Researcher: The target is a bacterial glycosyl transferase family 28 C-terminal domain-containing protein.

Target sequence: MIFVTVGSRNYPFDRLFKRLDALYEDGTLTESMFAQIGTSTYKPKNYDFKEFVSPEEFVELIEKADIVVTHGASGSIMKALNAGKKVIAVTRLEKYGEHINDHQIQNNEAFSSNKYVLMADLELDDLGECFKKIYNGTADIVPWENKDPLAIVKMIDKFIQENW

Starting minibinder: PKRKIRKLYRLLKKLYKHANGNAFVIDALFEIQDQLDEADEIASAEEEPSEETQKEIERRLNNIVRSLRKLKRQIKAQ

Folding the sequences together gives this model.
């Protein structure tokens, strides 16, 4: 099962859901999908969807999934990675009215540069290829691992001392 | 205030690099970034913001710093 989540913010992400339908129509996707579409106005034709899910439903959907497709929100990415799921990260862009800025680019790049997620291109043209790489076992991703949290304390201290 | 916003974004970028593997820290950083995005939107809406608007931006930035201090304390308590 594929779980798609774009959160519950007031910004649509219709071009993602249209692209996913096209992947069913061209035969790239055949397995079941459940999508949390948030405030998106496009209604999927080839897969199940819901506007909003409870926190309990979110956890259940993550656990059922083999692949999680999520936007550049670090909380959603981290929940999927902590559950041992393969993640395709998609990026909301300001130019399409999907976010107030382009900071999802940097968020997704931080995870992708460490090979923790497979980041789709900004126009989503390679989204089908992202799925194929996961299915074929050729995705350039590694298991999620913890890093030193005390470095964060030192960085916050230094920043506040120097700037506040 | 726009300079302080830029500095906070640079800090968050560095913090994300060190936070992978800690869902608690990442959730906290997401909340802080959302607050910063709101402050940035206010700061970007007007070329010459009023004194009241500038005070509101500064209040929001101080709340972000308070959130960073809270996060630090929570990490140390683990």
């Amino acid at each position: 099962m594929i779980f798609v989540t774009v959160g519950s913010r007031n910004y649509p992400f219709d071009r993602l859901f249209k692209r996913l339908d096209a992947l069913y129509e061209d035969g790239t996707l055949t397995e079941s999908m459940f999508a949390q579409i948030g405030t998106s106005t496009y209604k999927p034709k080839n897969y199940d969807f819901k506007e909003f899910v409870s926190p309990e439903e979110f956890v259940e959907l993550i656990e059922k999934a083999d692949i999680v497709v999520t936007h550049g929100a670090s909380g959603s990415i981290m929940k999927a990675l902590n559950a041992g799921k393969k993640v395709i990260a998609v990026t909301r862009l300001e130019k399409y009215g999907e976010h107030i800025n382009d900071h999802q680019i940097q968020n997704n790049e931080a995870f992708s540069s460490n090979k923790y997620v497979l980041m789709a291109d900004l126009e989503l043209d390679d989204l089908g290829e992202c799925f194929k790489k996961i299915y074929n076992g050729t995705a350039d991703i590694v298991p999620w691992e913890n890093k030193d949290p005390l470095a964060i304390v030192k960085m916050i201290d230094k920043f506040i001392q120097e700037n506040w | 205030p726009k300079r302080k916003i830029r500095k906070l974004y640079r800090l968050l970028k560095k913090l994300y690099k060190h936070a992978n593997g800690n869902a608690f820290v990442i959730d906290a950083l997401f909340e802080i970034q959302d607050q910063l995005d709101e402050a940035d939107e206010i700061a970007s809406a007007e070329e010459e913001p009023s004194e009241e608007t500038q005070k509101e931006i500064e209040r929001r930035l101080n709340n972000i710093v308070r959130s960073l201090r809270k996060l630090k304390r929570q990490i140390k308590a683990q």

Modeller: All structures and effects on binding here are computed, not measured, and reflect how a structure prediction model judges the interface.

Researcher: What happens with L15H in the binder's helix 1, E38D and E41R in helix 2, and I75M in helix 3?

Modeller: The variant ranks worse than the start, which remains our reference, the best design so far. Neither can be placed reliably on the target, so contacts offer no explanation.

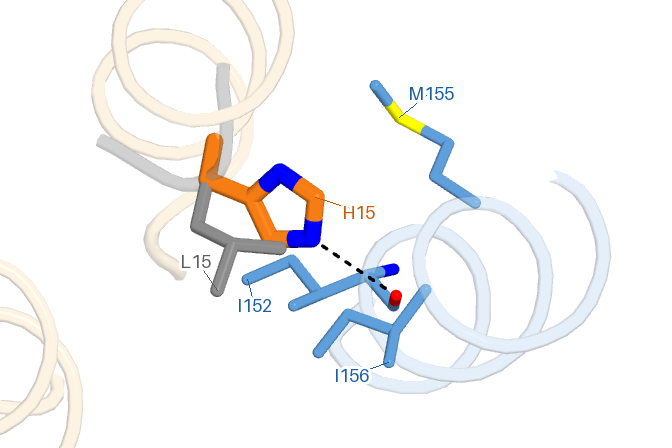
L15H near target Ile152, Met155 and Ile156, with the old side chain gray, the new one orange and target residues blue. Each close-up shows one of several predicted models, with close polar atoms joined by dashes; the text follows the consensus of the predictions, so the two can differ.

Researcher: And N20V, in the loop after helix 1?

Modeller: Predicted binding is far stronger, making this the reference. The binder now has a credible pose, with Val20 nestled against target Ala110, Phe111, Tyr116, Trp144 and Lys147. This largely hydrophobic pocket probably suits a compact nonpolar group better than asparagine's amide, which is costly to bury.

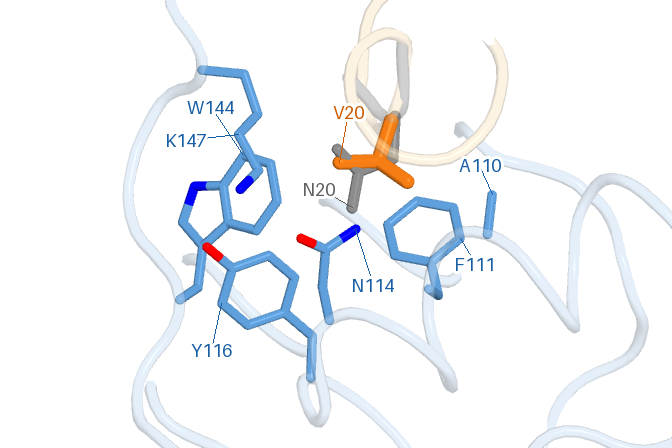
N20V among target Ala110, Phe111, Tyr116 and Trp144, with the old binder overlaid on the new pose.

Researcher: What about K14R in helix 1 with N22F in the loop?

Modeller: The pair ranks better and is kept. Binder position 14 rests on target Met155 either way. Asn22 had no consistent partner, whereas Phe22 lies against target Lys147 and Pro149. A ring covering their hydrocarbon surfaces could explain the gain, though this variant doesn't separate the swaps.

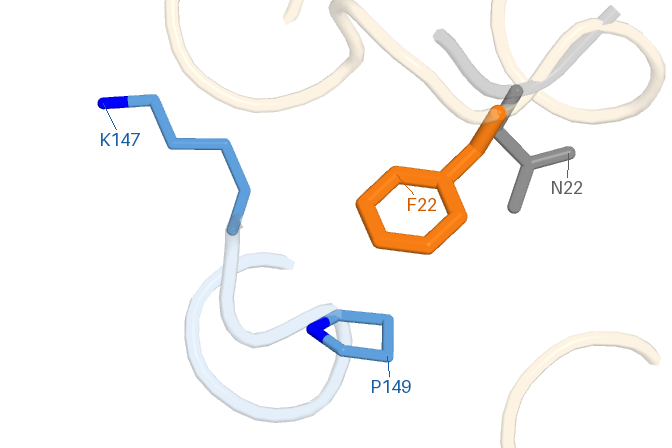
N22F beside target Lys147 and Pro149.

Researcher: How does I26M in helix 2 fare?

Modeller: It is predicted to be helpful and joins the reference. Ile26 only grazed target Ser74 and Asn107. Met26 settles against Asn107, and binder Phe30 gains contact with target Gln106. The flexible, unbranched chain may follow this polar surface more closely.

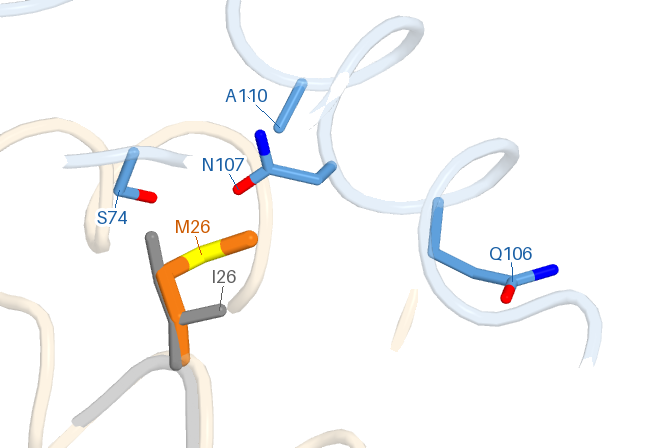
I26M with target Ser74, Gln106, Asn107 and Ala110.

Researcher: Suppose K17R in helix 1 comes with F24W, F30H and E41K in helix 2?

Modeller: Predicted affinity is higher, and all four carry forward. Arg17 keeps lysine's backbone hydrogen bond to target Asn114, but shifts its packing to target Ser113, hydrogen bonding to that residue's side chain and backbone. His30 lies against target His103 and Gln106 as phenylalanine did, and turns a packing contact with target Asn107 into a hydrogen bond. Binder positions 24 and 41 have no lasting contact before or after. Better polar pairing is plausible, but no single swap can be credited.

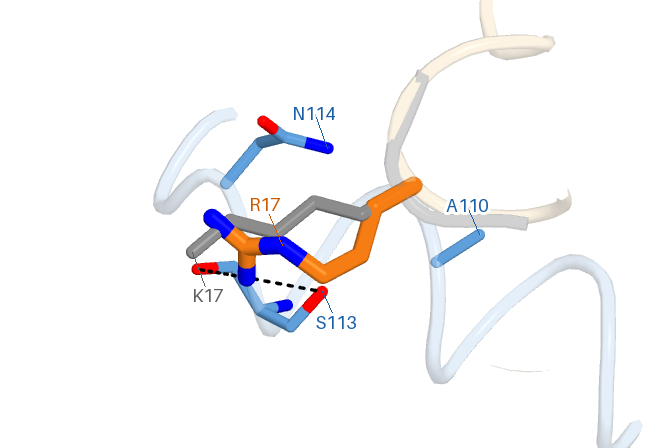
K17R near target Ala110, Ser113 and Asn114.

Researcher: What does G21V do in the loop?

Modeller: Predicted binding is far weaker, so glycine stays. Gly21 brushed target Met78, Phe111 and Trp144. Val21 presses on target Trp144, Asn146 and Lys147, while binder Val20 and Phe22 both lose Lys147. The added side chain may displace its neighbours, or the turn may need glycine's backbone freedom.

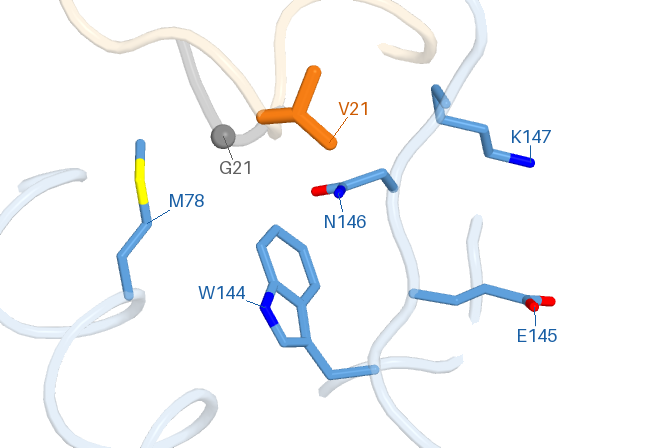
G21V with target Met78, Trp144, Asn146 and Lys147.

Researcher: And L8D in helix 1?

Modeller: It ranks worse and is dropped. Leu8 touched target Phe159 and Trp164; Asp8 keeps only Phe159. Binder Lys4 and Lys7 lose their packing on these rings, and binder Asn62 loses its hydrogen bond to Trp164. New contacts from binder Leu68 to target Phe159 and binder Leu71 to target Ile156 don't compensate. A carboxylate probably sits poorly against this aromatic patch.

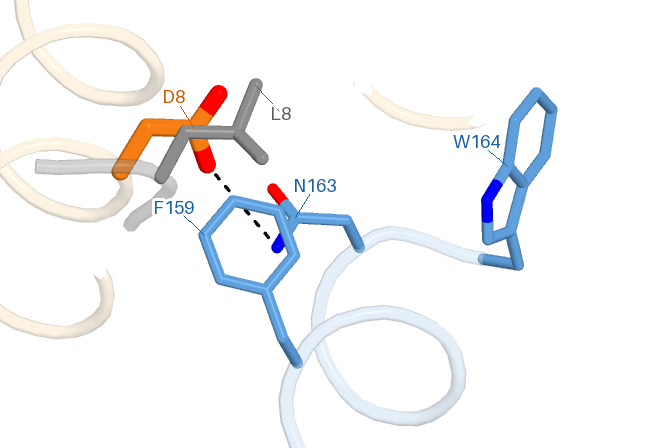
L8D beside target Phe159, Asn163 and Trp164.

Researcher: How about V20I in the loop?

Modeller: Predicted affinity is much lower, so the reference keeps valine. Ile20 reaches the same pocket residues plus target Asn114. The contacts alone don't explain the drop, but the pocket may be too tight for an extra carbon.

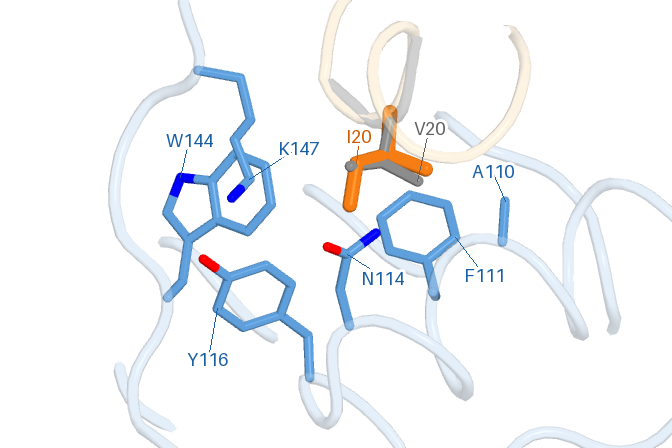
V20I among target Phe111, Asn114, Tyr116 and Trp144.

Researcher: What of K2R, early in helix 1?

Modeller: It ranks about the same, leaving the reference unchanged. Neither side chain consistently reaches the target.

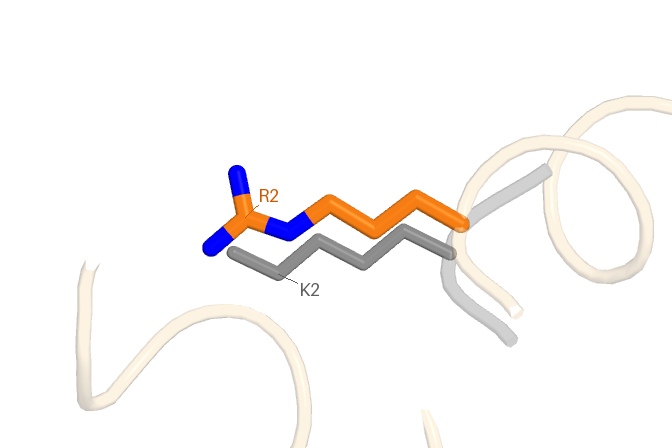
K2R, with no target residue near enough to draw.

Researcher: And L11M, further along that helix?

Modeller: It is predicted to be harmless, but isn't adopted. Met11 retains leucine's contact with target Phe159 and adds target Met155, while binder His18 loses target Ala151. Either hydrophobic chain seems adequate.

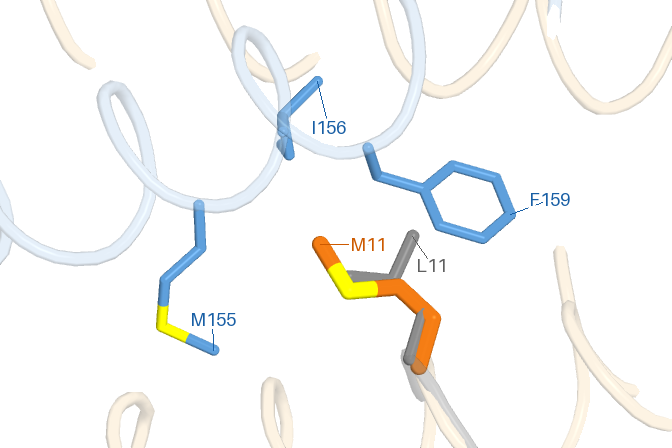
L11M near target Met155, Ile156 and Phe159.

Researcher: What comes of R69K with L71I in helix 3?

Modeller: Predicted binding is essentially unchanged, and the reference stands. Lys69 leans on target Ile160 as arginine did. Ile71 meets target Ile156 more fully than leucine did, and binder His18 again loses target Ala151. Both swaps preserve side-chain character, which may be why they are tolerated.

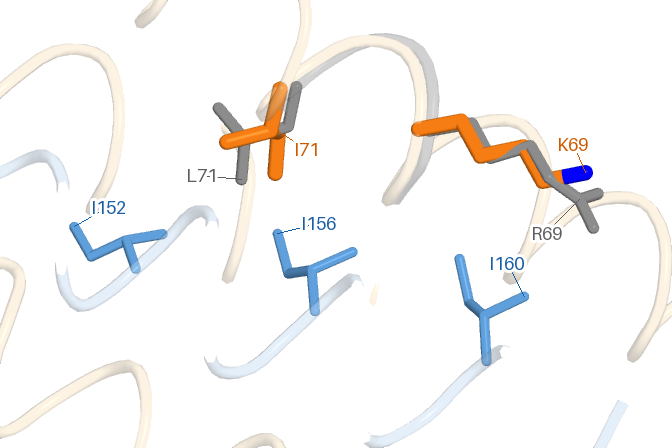
R69K and L71I with target Ile152, Ile156 and Ile160.

Researcher: What if R14K restores the lysine in helix 1?

Modeller: The variant ranks about level, so Arg14 stays. Both residues lie against target Met155. This suggests that N22F supplied the earlier gain when paired with K14R.

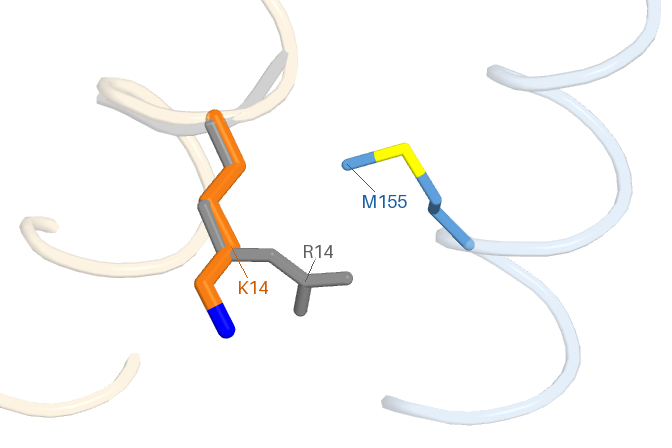
R14K beside target Met155.

Researcher: How about K2R and H18A in helix 1, with D37K in helix 2?

Modeller: Together they rank better and become the reference, though the contacts don't show why. His18 rested on target Ala151, Ile152 and Met155, whereas Ala18 only skims Lys147, Ile152 and Met155. Binder Leu15 also loses target Ile152, and binder positions 2 and 37 still lack steady partners. K2R alone was neutral, which points toward H18A, D37K or the combination.

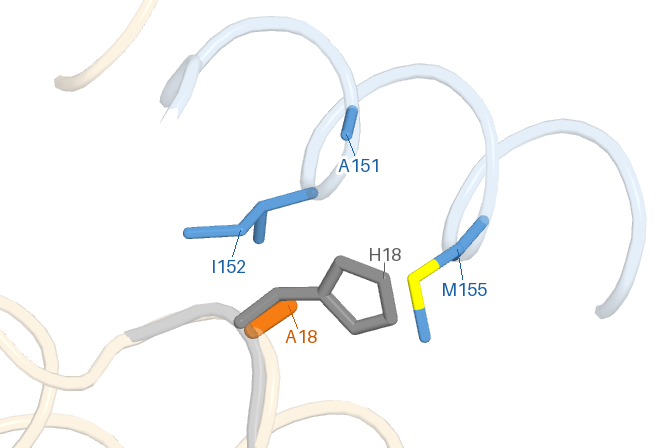
H18A near target Ala151, Ile152 and Met155.

Researcher: And R17K in helix 1, V20D in the loop, and M26F and Q33E in helix 2?

Modeller: That set is predicted to be very harmful and is discarded. No reliable pose remains. In the reference, Arg17 bonds to target Ser113 and Asn114, Val20 fills the pocket, Met26 meets target Asn107, and Gln33 meets target Gln106. Putting a charge in the hydrophobic pocket is a likely cause, but the other swaps may contribute.

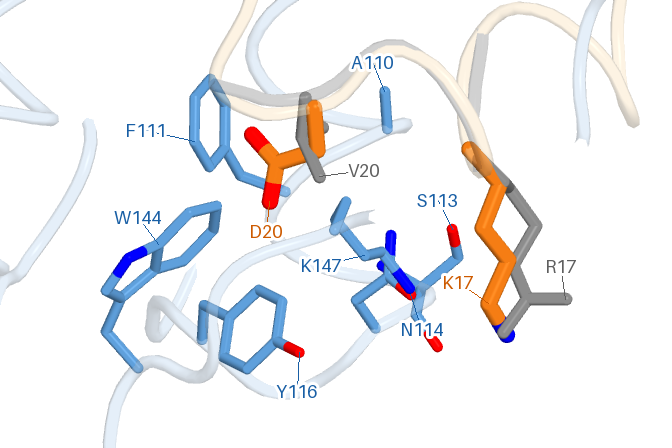
V20D and R17K overlaid on the earlier design's pose, near target Phe111, Ser113, Asn114 and Trp144.

Researcher: What about F22Y in the loop, M26S in helix 2, and L61W and I75W in helix 3?

Modeller: The variant ranks far worse and isn't kept. Tyr22 loses phenylalanine's hold on target Lys147 and Pro149, and Ser26 hardly reaches target Asn107. Trp61 keeps target Trp164 and adds Phe159. Trp75 keeps target Pro149 and Ile152 and hydrogen bonds to the proline's backbone, but gives up Val153. Binder Leu11, Leu15 and Arg17 gain contacts, while Lys4 and Lys7 lose theirs with target Phe159, Asn163 and Trp164. The bulky tryptophans may shift the binder, but the blame can't be assigned to one swap.

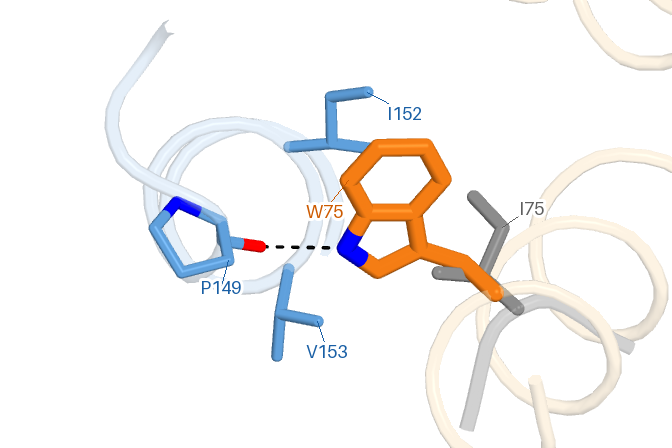
I75W with target Pro149, Ile152 and Val153.

Researcher: Which design is best overall?

Modeller: The one carrying K2R, K14R, K17R, H18A, N20V, N22F, F24W, I26M, F30H, D37K and E41K. It ranks far better than the start and has a confidently predicted interface.

Its sequence: PRRKIRKLYRLLKRLYRAAVGFAWVMDALHEIQDQLKEADKIASAEEEPSEETQKEIERRLNNIVRSLRKLKRQIKAQ

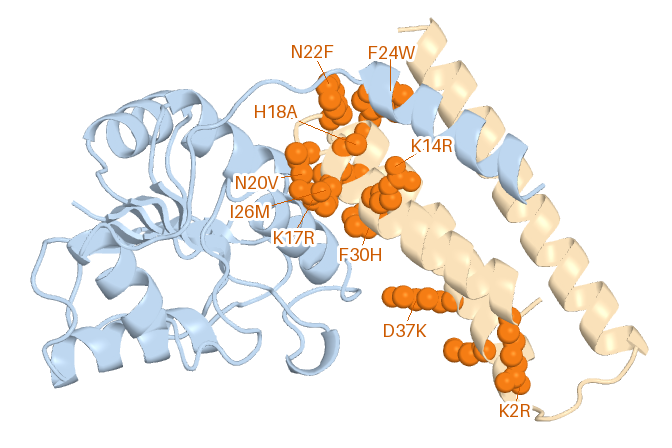
The final complex, with the target pale blue, the binder pale orange and side chains that differ from the start as orange spheres.

Researcher: So what does this target want from a binder?

Modeller: The predictions most clearly favor valine at binder position 20, in the pocket around target Phe111, Tyr116 and Trp144. Next to it they favor Gly21, and probably Phe22 against target Lys147 and Pro149.

On the target's polar helix, from His103 to Asn114, they favor the binder's flexible Met26, along with the hydrogen-bonding Arg17 and His30, whose benefit appears only within a group of swaps.

The target's hydrophobic stretch from Pro149 to Trp164 is covered by the binder's aliphatic Leu8, Leu11, Leu15, Leu61, Val65, Leu68 and Ile75. Around them, binder Lys7 and Asn62 hydrogen bond to target Asn163 and Trp164 respectively, and binder Lys72 forms a salt bridge with target Asp157, though no variant tests these positions.

The predictions argue against aspartate at binder position 8, valine at 21, and larger or polar residues at 20, where even isoleucine is costly. They appear to reward fit more than added contact.